# Fitting a nanobody to a DUF982 protein

An isoleucine on one helix of the target, a DUF982 domain-containing protein from the Rhizobium/Agrobacterium group, offers a hydrophobic foothold among polar and acidic neighbors. The structures and binding changes described here all come from computer prediction, and none has been measured.

Target sequence: MESGTNGSNFNLIGWRSSNVTSSIKRVFRPLRFDREGNGCIFIGSVEDAIEFVADSWPVRAGEAYENALQACIDGINDRISPNAVRQILYSSATAAGLHVSE

Starting nanobody: EVQLVESGGGLVRAGGSLRLSCAASLRVIFRLPYRAGWFRQDPGKEREFVAAIDSSDGSTSYPDSVKGRFTISKDNARNAVYLQMNNLKPEDTAVYYCAVELLIPGSGREYYYWGQGTQVTVSS

Numbering runs sequentially along each chain and follows no antibody scheme. That isoleucine is target Ile73, and the nanobody's CDR3 loop starts out against it. CDR1 reaches target Ile50 and Asp55, while other binder residues cover target Phe10 and Leu12. Each mutant is compared with the parent sequence, the best design up to that point.

## 1. R31Q and Y111L

What happens when R31Q in CDR1 is paired with Y111L in CDR3? The predicted effect is strongly negative, and the parent sequence stays. Binder Arg31 forms a salt bridge with target Asp55, while binder Tyr111 rests on target Ile73 and Asn77 and hydrogen-bonds to Asp74. The mutant has no reliable pose, but losing the charge, the aromatic ring or its hydroxyl could each be costly.

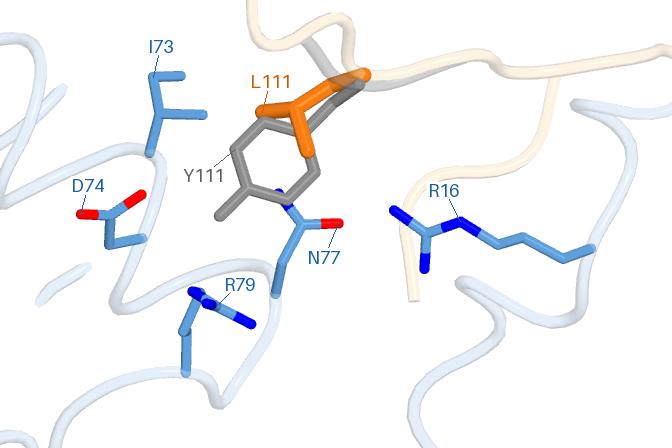
Y111L is laid onto the parent's pose near target Ile73, Asp74 and Asn77, with the old side chain gray, the new one orange and target residues blue. These views use one predicted model apiece and draw its polar contacts as dashes; the text goes by what most predictions agree on, which may be fewer bonds.

## 2. A36P and Y111I

How does Y111I fare alongside A36P in CDR1? The pair is computed to be highly unfavorable and is dropped. Binder Ala36 only grazes target Phe10, and the new contacts are uncertain. Isoleucine cannot supply tyrosine's hydrogen bond to target Asp74, though proline may also distort the binder's backbone.

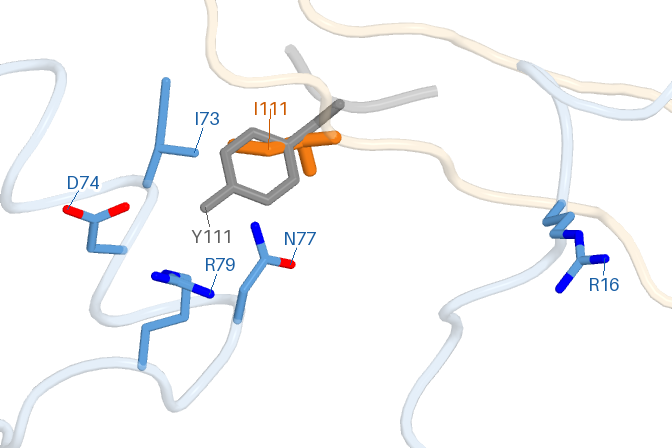
Y111I is shown with target Ile73, Asp74, Asn77 and Arg79.

## 3. L32W and A36Y

Does CDR1 suit the aromatic replacements L32W and A36Y? They are expected to hurt badly, and neither is kept. Binder Leu32 sits against target Ile50 and Leu69, and binder Ala36 lies at the edge of target Phe10. Either ring might crowd its surroundings, but the mutant cannot be placed well enough to tell.

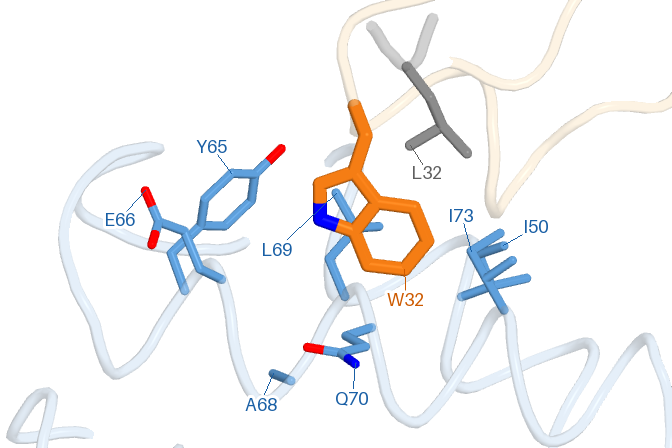
L32W is overlaid on the parent's pose beside target Ile50, Leu69 and Ile73.

## 4. A52Q and Y113R

What about A52Q in CDR2 with Y113R in CDR3? The predicted effect is negative, so the parent sequence stands. Binder Ala52 touches target Phe10, and binder Tyr113 hydrogen-bonds to target Asn77. Long, flexible polar side chains may upset either contact, although no dependable pose shows this.

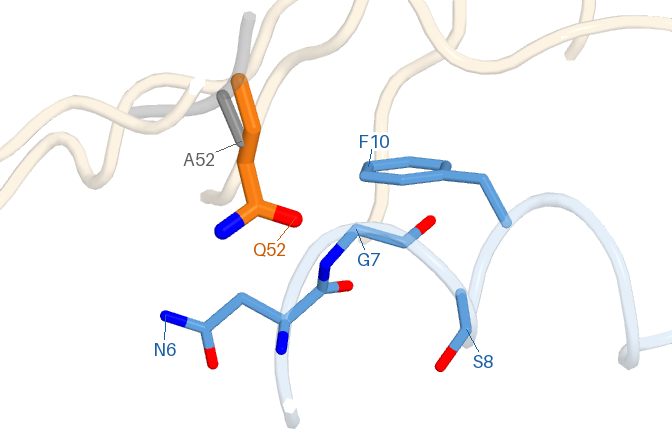
A52Q appears with target Asn6, Ser8 and Phe10.

## 5. L32Q and I104N

Can amides stand in for hydrocarbons, with L32Q in CDR1 and I104N in CDR3? This mutant is computed to be very unfavorable and is discarded. Binder Ile104 lies across target Leu69, Gln70 and Ile73, sharing Leu69 with binder Leu32. The new arrangement is unresolved, but burying amides on this largely nonpolar patch would plausibly strip them of water with little in return.

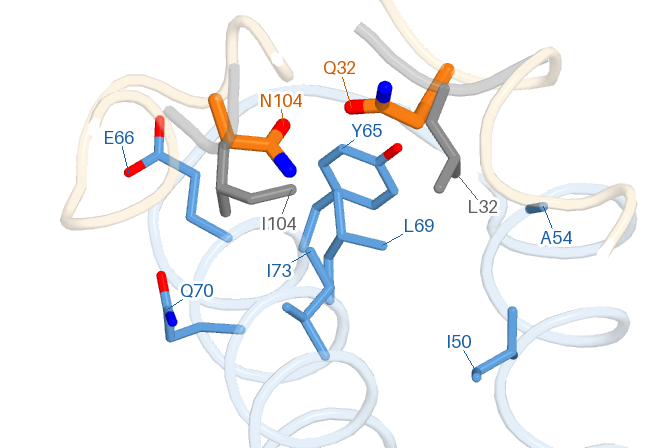
L32Q and I104N are drawn with target Ile50, Leu69, Gln70 and Ile73.

## 6. V28F and G106R

What comes of enlarging both loops' side chains with V28F in CDR1 and G106R in CDR3? The combination is expected to hurt and is not adopted. Binder Val28 nestles against target Ile50 and Glu51; phenylalanine keeps the Ile50 contact and makes a backbone hydrogen bond to Glu51. Binder Gly106 only brushes target Glu66, whereas arginine lies against it, forms a salt bridge with it and hydrogen-bonds to target Asn67.

However, the pose moves. Binder Leu26 loses target Ile50 and Ile76, and binder Leu32 also loses Ile50. That lost packing may outweigh the new polar bonds.

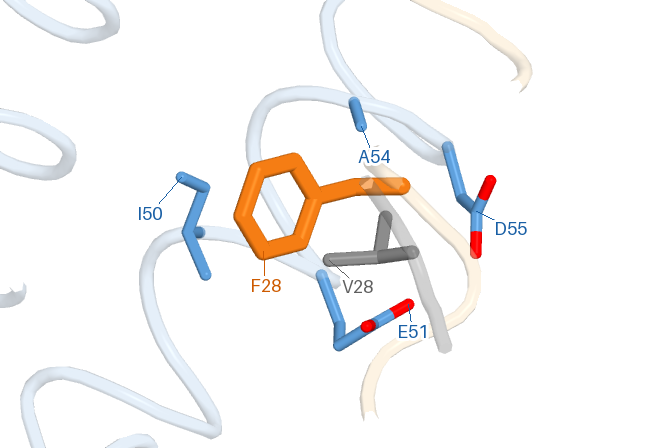
V28F is shown among target Ile50, Glu51, Ala54 and Asp55.

## 7. L32Y and A36R

How does CDR1 respond to L32Y with A36R? The predicted effect is sharply negative, leaving the parent sequence unchanged. Tyrosine brings bulk and a hydroxyl where leucine meets target Ile50 and Leu69, and arginine puts a long charged chain where alanine skims target Phe10. Without a trustworthy pose, either remains a possible cause.

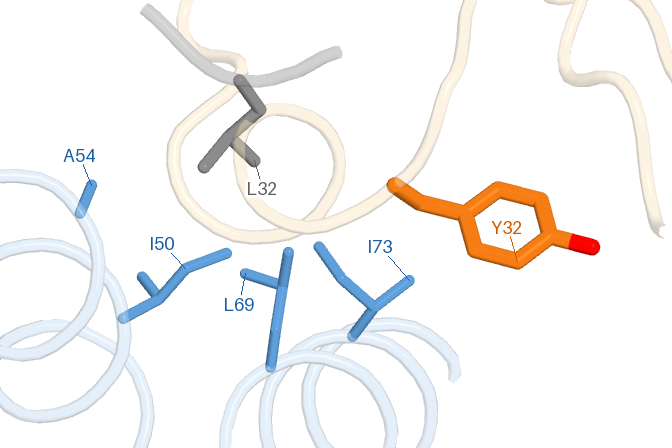
L32Y is superimposed on the parent's pose near target Ile50, Ala54, Leu69 and Ile73.

## 8. R31Y and L32M

What if the neighboring replacements R31Y and L32M come together? They are computed to be strongly unfavorable and are set aside. Methionine is hydrophobic like the leucine on target Ile50 and Leu69, but tyrosine cannot preserve the salt bridge to target Asp55. That makes the lost charge a reasonable suspect, although the pose is uncertain and methionine may contribute.

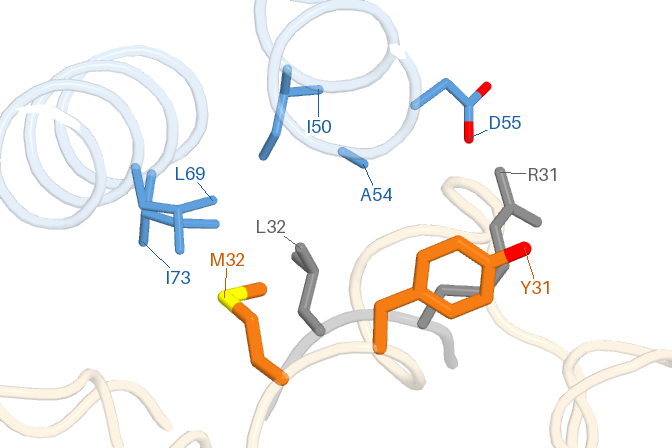
L32M and R31Y appear with target Ile50, Asp55 and Leu69.

## 9. I104M

What does I104M do alone? Its predicted effect is about neutral, so the parent sequence keeps isoleucine. Methionine covers the same target residues, Leu69, Gln70 and Ile73, which suggests that either hydrophobic chain serves here. Elsewhere, binder framework residue Arg47 loses touch with target Leu12.

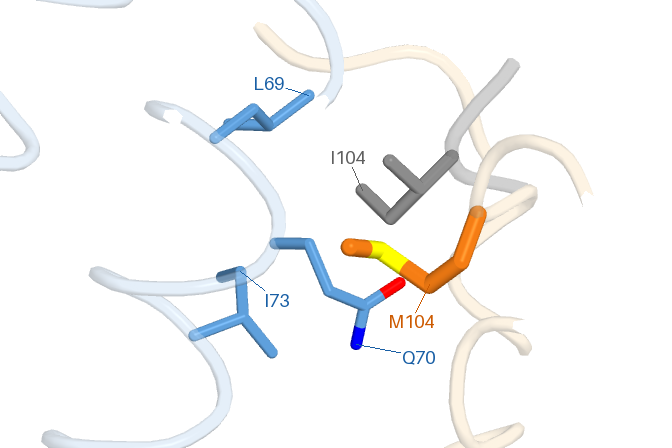
I104M is shown by target Leu69, Gln70 and Ile73, with the old binder laid onto the new pose.

## 10. L32Y and E110D

Does L32Y behave differently when its partner is E110D in CDR3? This pair too is expected to hurt greatly and is dropped. Binder Glu110 scarcely reaches target Arg16, and aspartate keeps its charge. No reliable pose emerges, but a second setback with tyrosine suggests that it fits poorly against target Ile50 and Leu69.

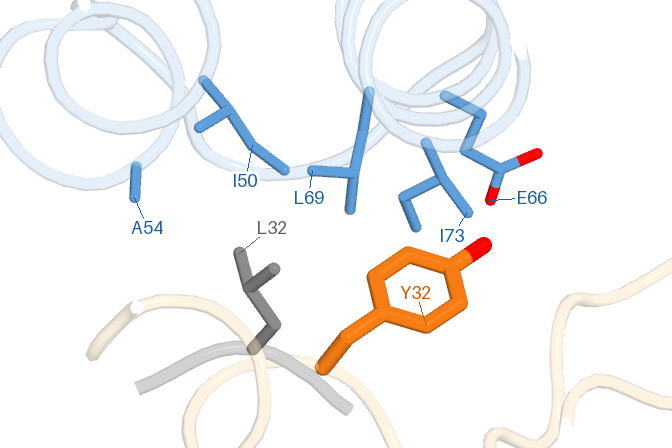
L32Y is drawn with target Ile50, Glu66, Leu69 and Ile73.

## 11. L103I

Does moving a side-chain branch matter, as in the CDR3 replacement L103I? It is computed to make little difference and is not carried forward. Neither side chain holds a stable contact with the target, which may explain why. In the binder's framework, Phe49 picks up target Asn6 while Arg47 lets go of target Leu12.

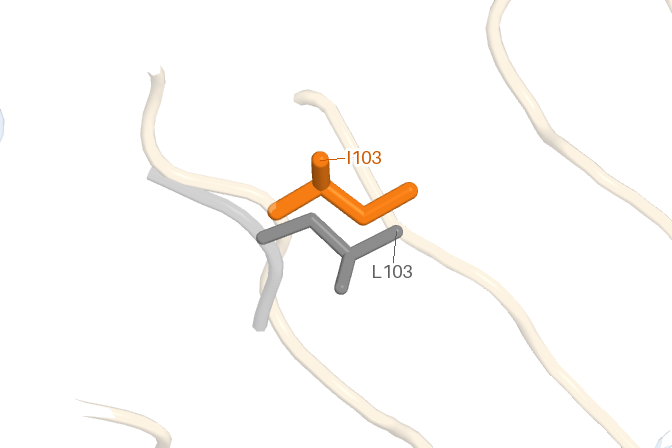
L103I is shown with no target residue near enough to draw.

## 12. L32V and L102F

What follows from shrinking one side chain with L32V and enlarging another with L102F in CDR3? The predicted effect is heavily negative, and the parent sequence remains. Valine may fall short of target Ile50 and Leu69, or phenylalanine may be too bulky where binder Leu102 meets target Ile73. The mutant's placement is too uncertain to decide.

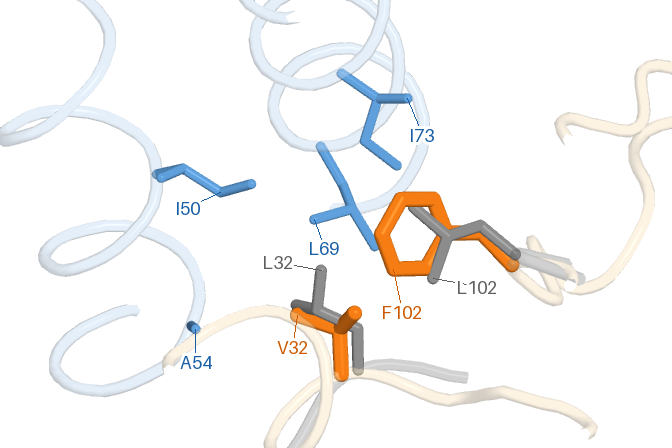
L32V and L102F appear beside target Ile50, Ala54, Leu69 and Ile73.

## 13. L32I and G106K

How does L32I work together with G106K? The pair is computed to be favorable, and this mutant becomes the parent sequence. In a shifted pose, binder Ile32 keeps target Leu69 and trades Ile50 for Ala54 and Ile73. Where glycine hardly reaches target Glu66, binder Lys106 lies along it, forms a salt bridge with target Glu63 and hydrogen-bonds to Asn67.

Isoleucine preserves leucine's size and hydrophobicity, and lysine complements an acidic stretch of helix. Either or both could account for the gain.

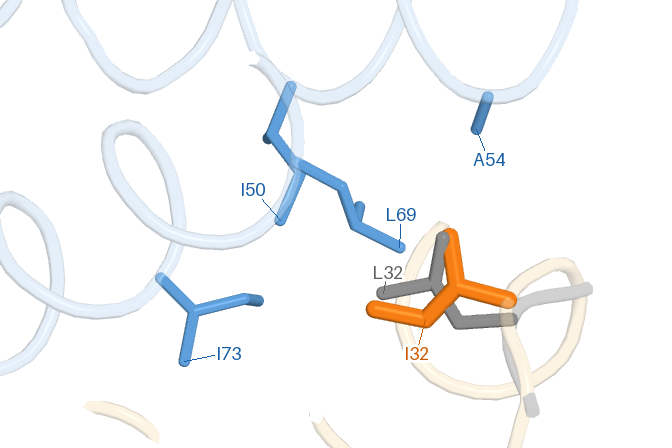
L32I is shown with target Ile50, Ala54, Leu69 and Ile73.

## 14. I104M

What does I104M do in this new parent sequence? Here it is expected to help, and it is kept. Binder Ile104 touches target Gln70 and Ile73, while methionine touches only Ile73. Next door, however, binder Pro105 gains target Leu69 and Gln70. The flexible, unbranched methionine may let the loop settle against the helix. Since the same replacement is neutral in mutant 9, its value appears to depend on its surroundings.

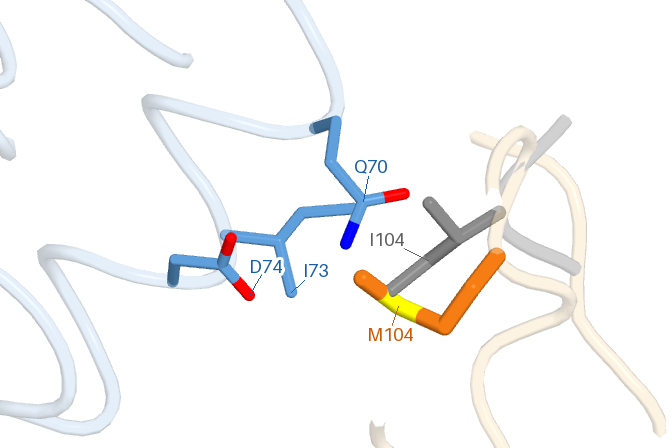
I104M is drawn near target Gln70, Ile73 and Asp74.

## 15. G37V and Y112W

What about G37V in CDR1 with Y112W in CDR3? The predicted effect is positive, and both enter the parent sequence. Binder position 37 has no lasting target contact before or after, and tryptophan gives up the contact of binder Tyr112 with target Gly14 without finding a steady substitute. The pose changes, but the contacts do not explain the improvement.

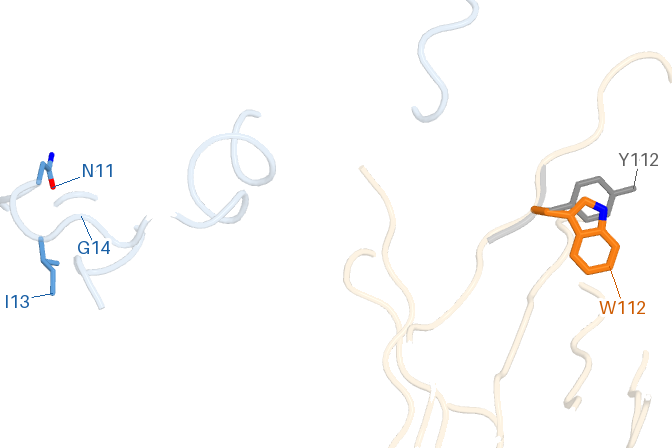
Y112W appears with target Asn11, Ile13 and Gly14.

## 16. M104I and K106R

How does CDR3 take the conservative replacements M104I and K106R? Together they are computed to be unfavorable, so neither is retained. Binder Ile104 regains target Gln70 alongside Ile73. Binder Arg106 keeps the hydrogen bond to target Asn67 but lacks lysine's packing on Glu66 and Gln70 and its backbone hydrogen bond to Gln70.

As the pose shifts, binder Pro105 leaves target Leu69 and Gln70 and binder Arg109 stops packing against target Arg79, though binder Arg47 gains target Leu12. A looser fit of CDR3 is a plausible cause.

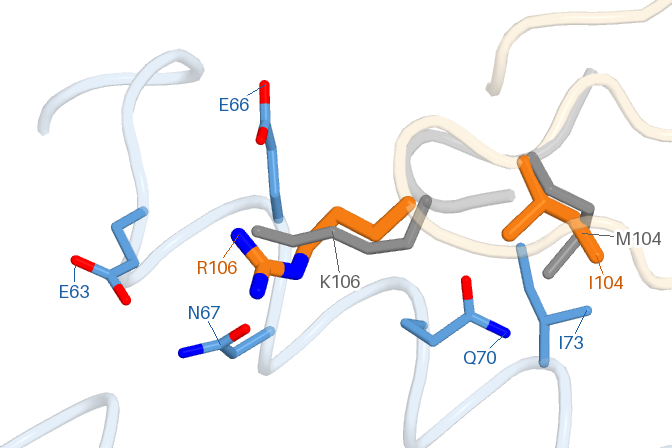
K106R and M104I are shown with target Glu66, Asn67, Gln70 and Ile73, with the old binder laid onto the new pose.

## What the target asks of a binder

The best design is mutant 15, which carries L32I, G37V, I104M, G106K and Y112W. Its predicted binding is far better than that of the starting nanobody, and its interface is modelled with moderate confidence.

Final sequence: EVQLVESGGGLVRAGGSLRLSCAASLRVIFRIPYRAVWFRQDPGKEREFVAAIDSSDGSTSYPDSVKGRFTISKDNARNAVYLQMNNLKPEDTAVYYCAVELLMPKSGREYWYWGQGTQVTVSS

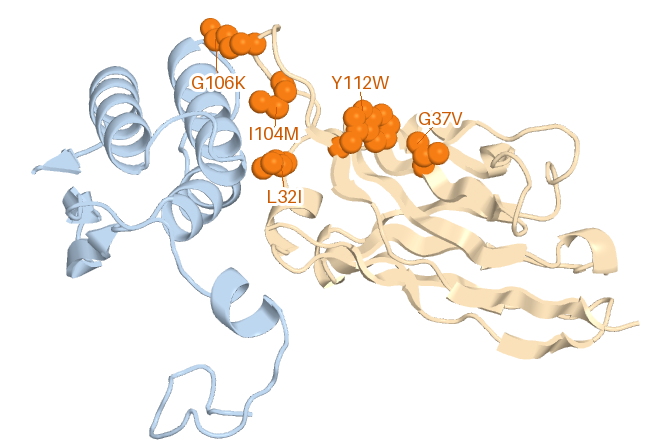
The final complex shows the target in pale blue and the binder in pale orange, with side chains that differ from the start as orange spheres.

The predictions favor medium-sized hydrophobic side chains on the target's helices. Binder Ile32, Leu102 and Met104 gather with Tyr111 around target Ile73, and binder Pro105 covers target Leu69. Binder Leu26 and Val28 extend the patch to target Ile76 and Ile50, respectively. The starting contacts with target Phe10 and Leu12 are absent from the final interface.

Around that patch, the favored design supplies polar partners. Binder Arg31 pairs with target Glu51 and Asp55, binder Arg109 and Tyr111 engage target Asp74, and binder Tyr113 hydrogen-bonds to target Asn77. Binder Lys106 lies along target Glu66 and Gln70 and hydrogen-bonds to Asn67.

The predictions argue against aromatic, polar or smaller residues at binder position 32, and offer no support for methionine there. They also discourage giving up Arg31, Tyr111 or Tyr113, replacing Ala36 with proline or a bulky residue, and putting arginine at 106. Each of these warnings comes from paired replacements, so none establishes the effect of one position alone.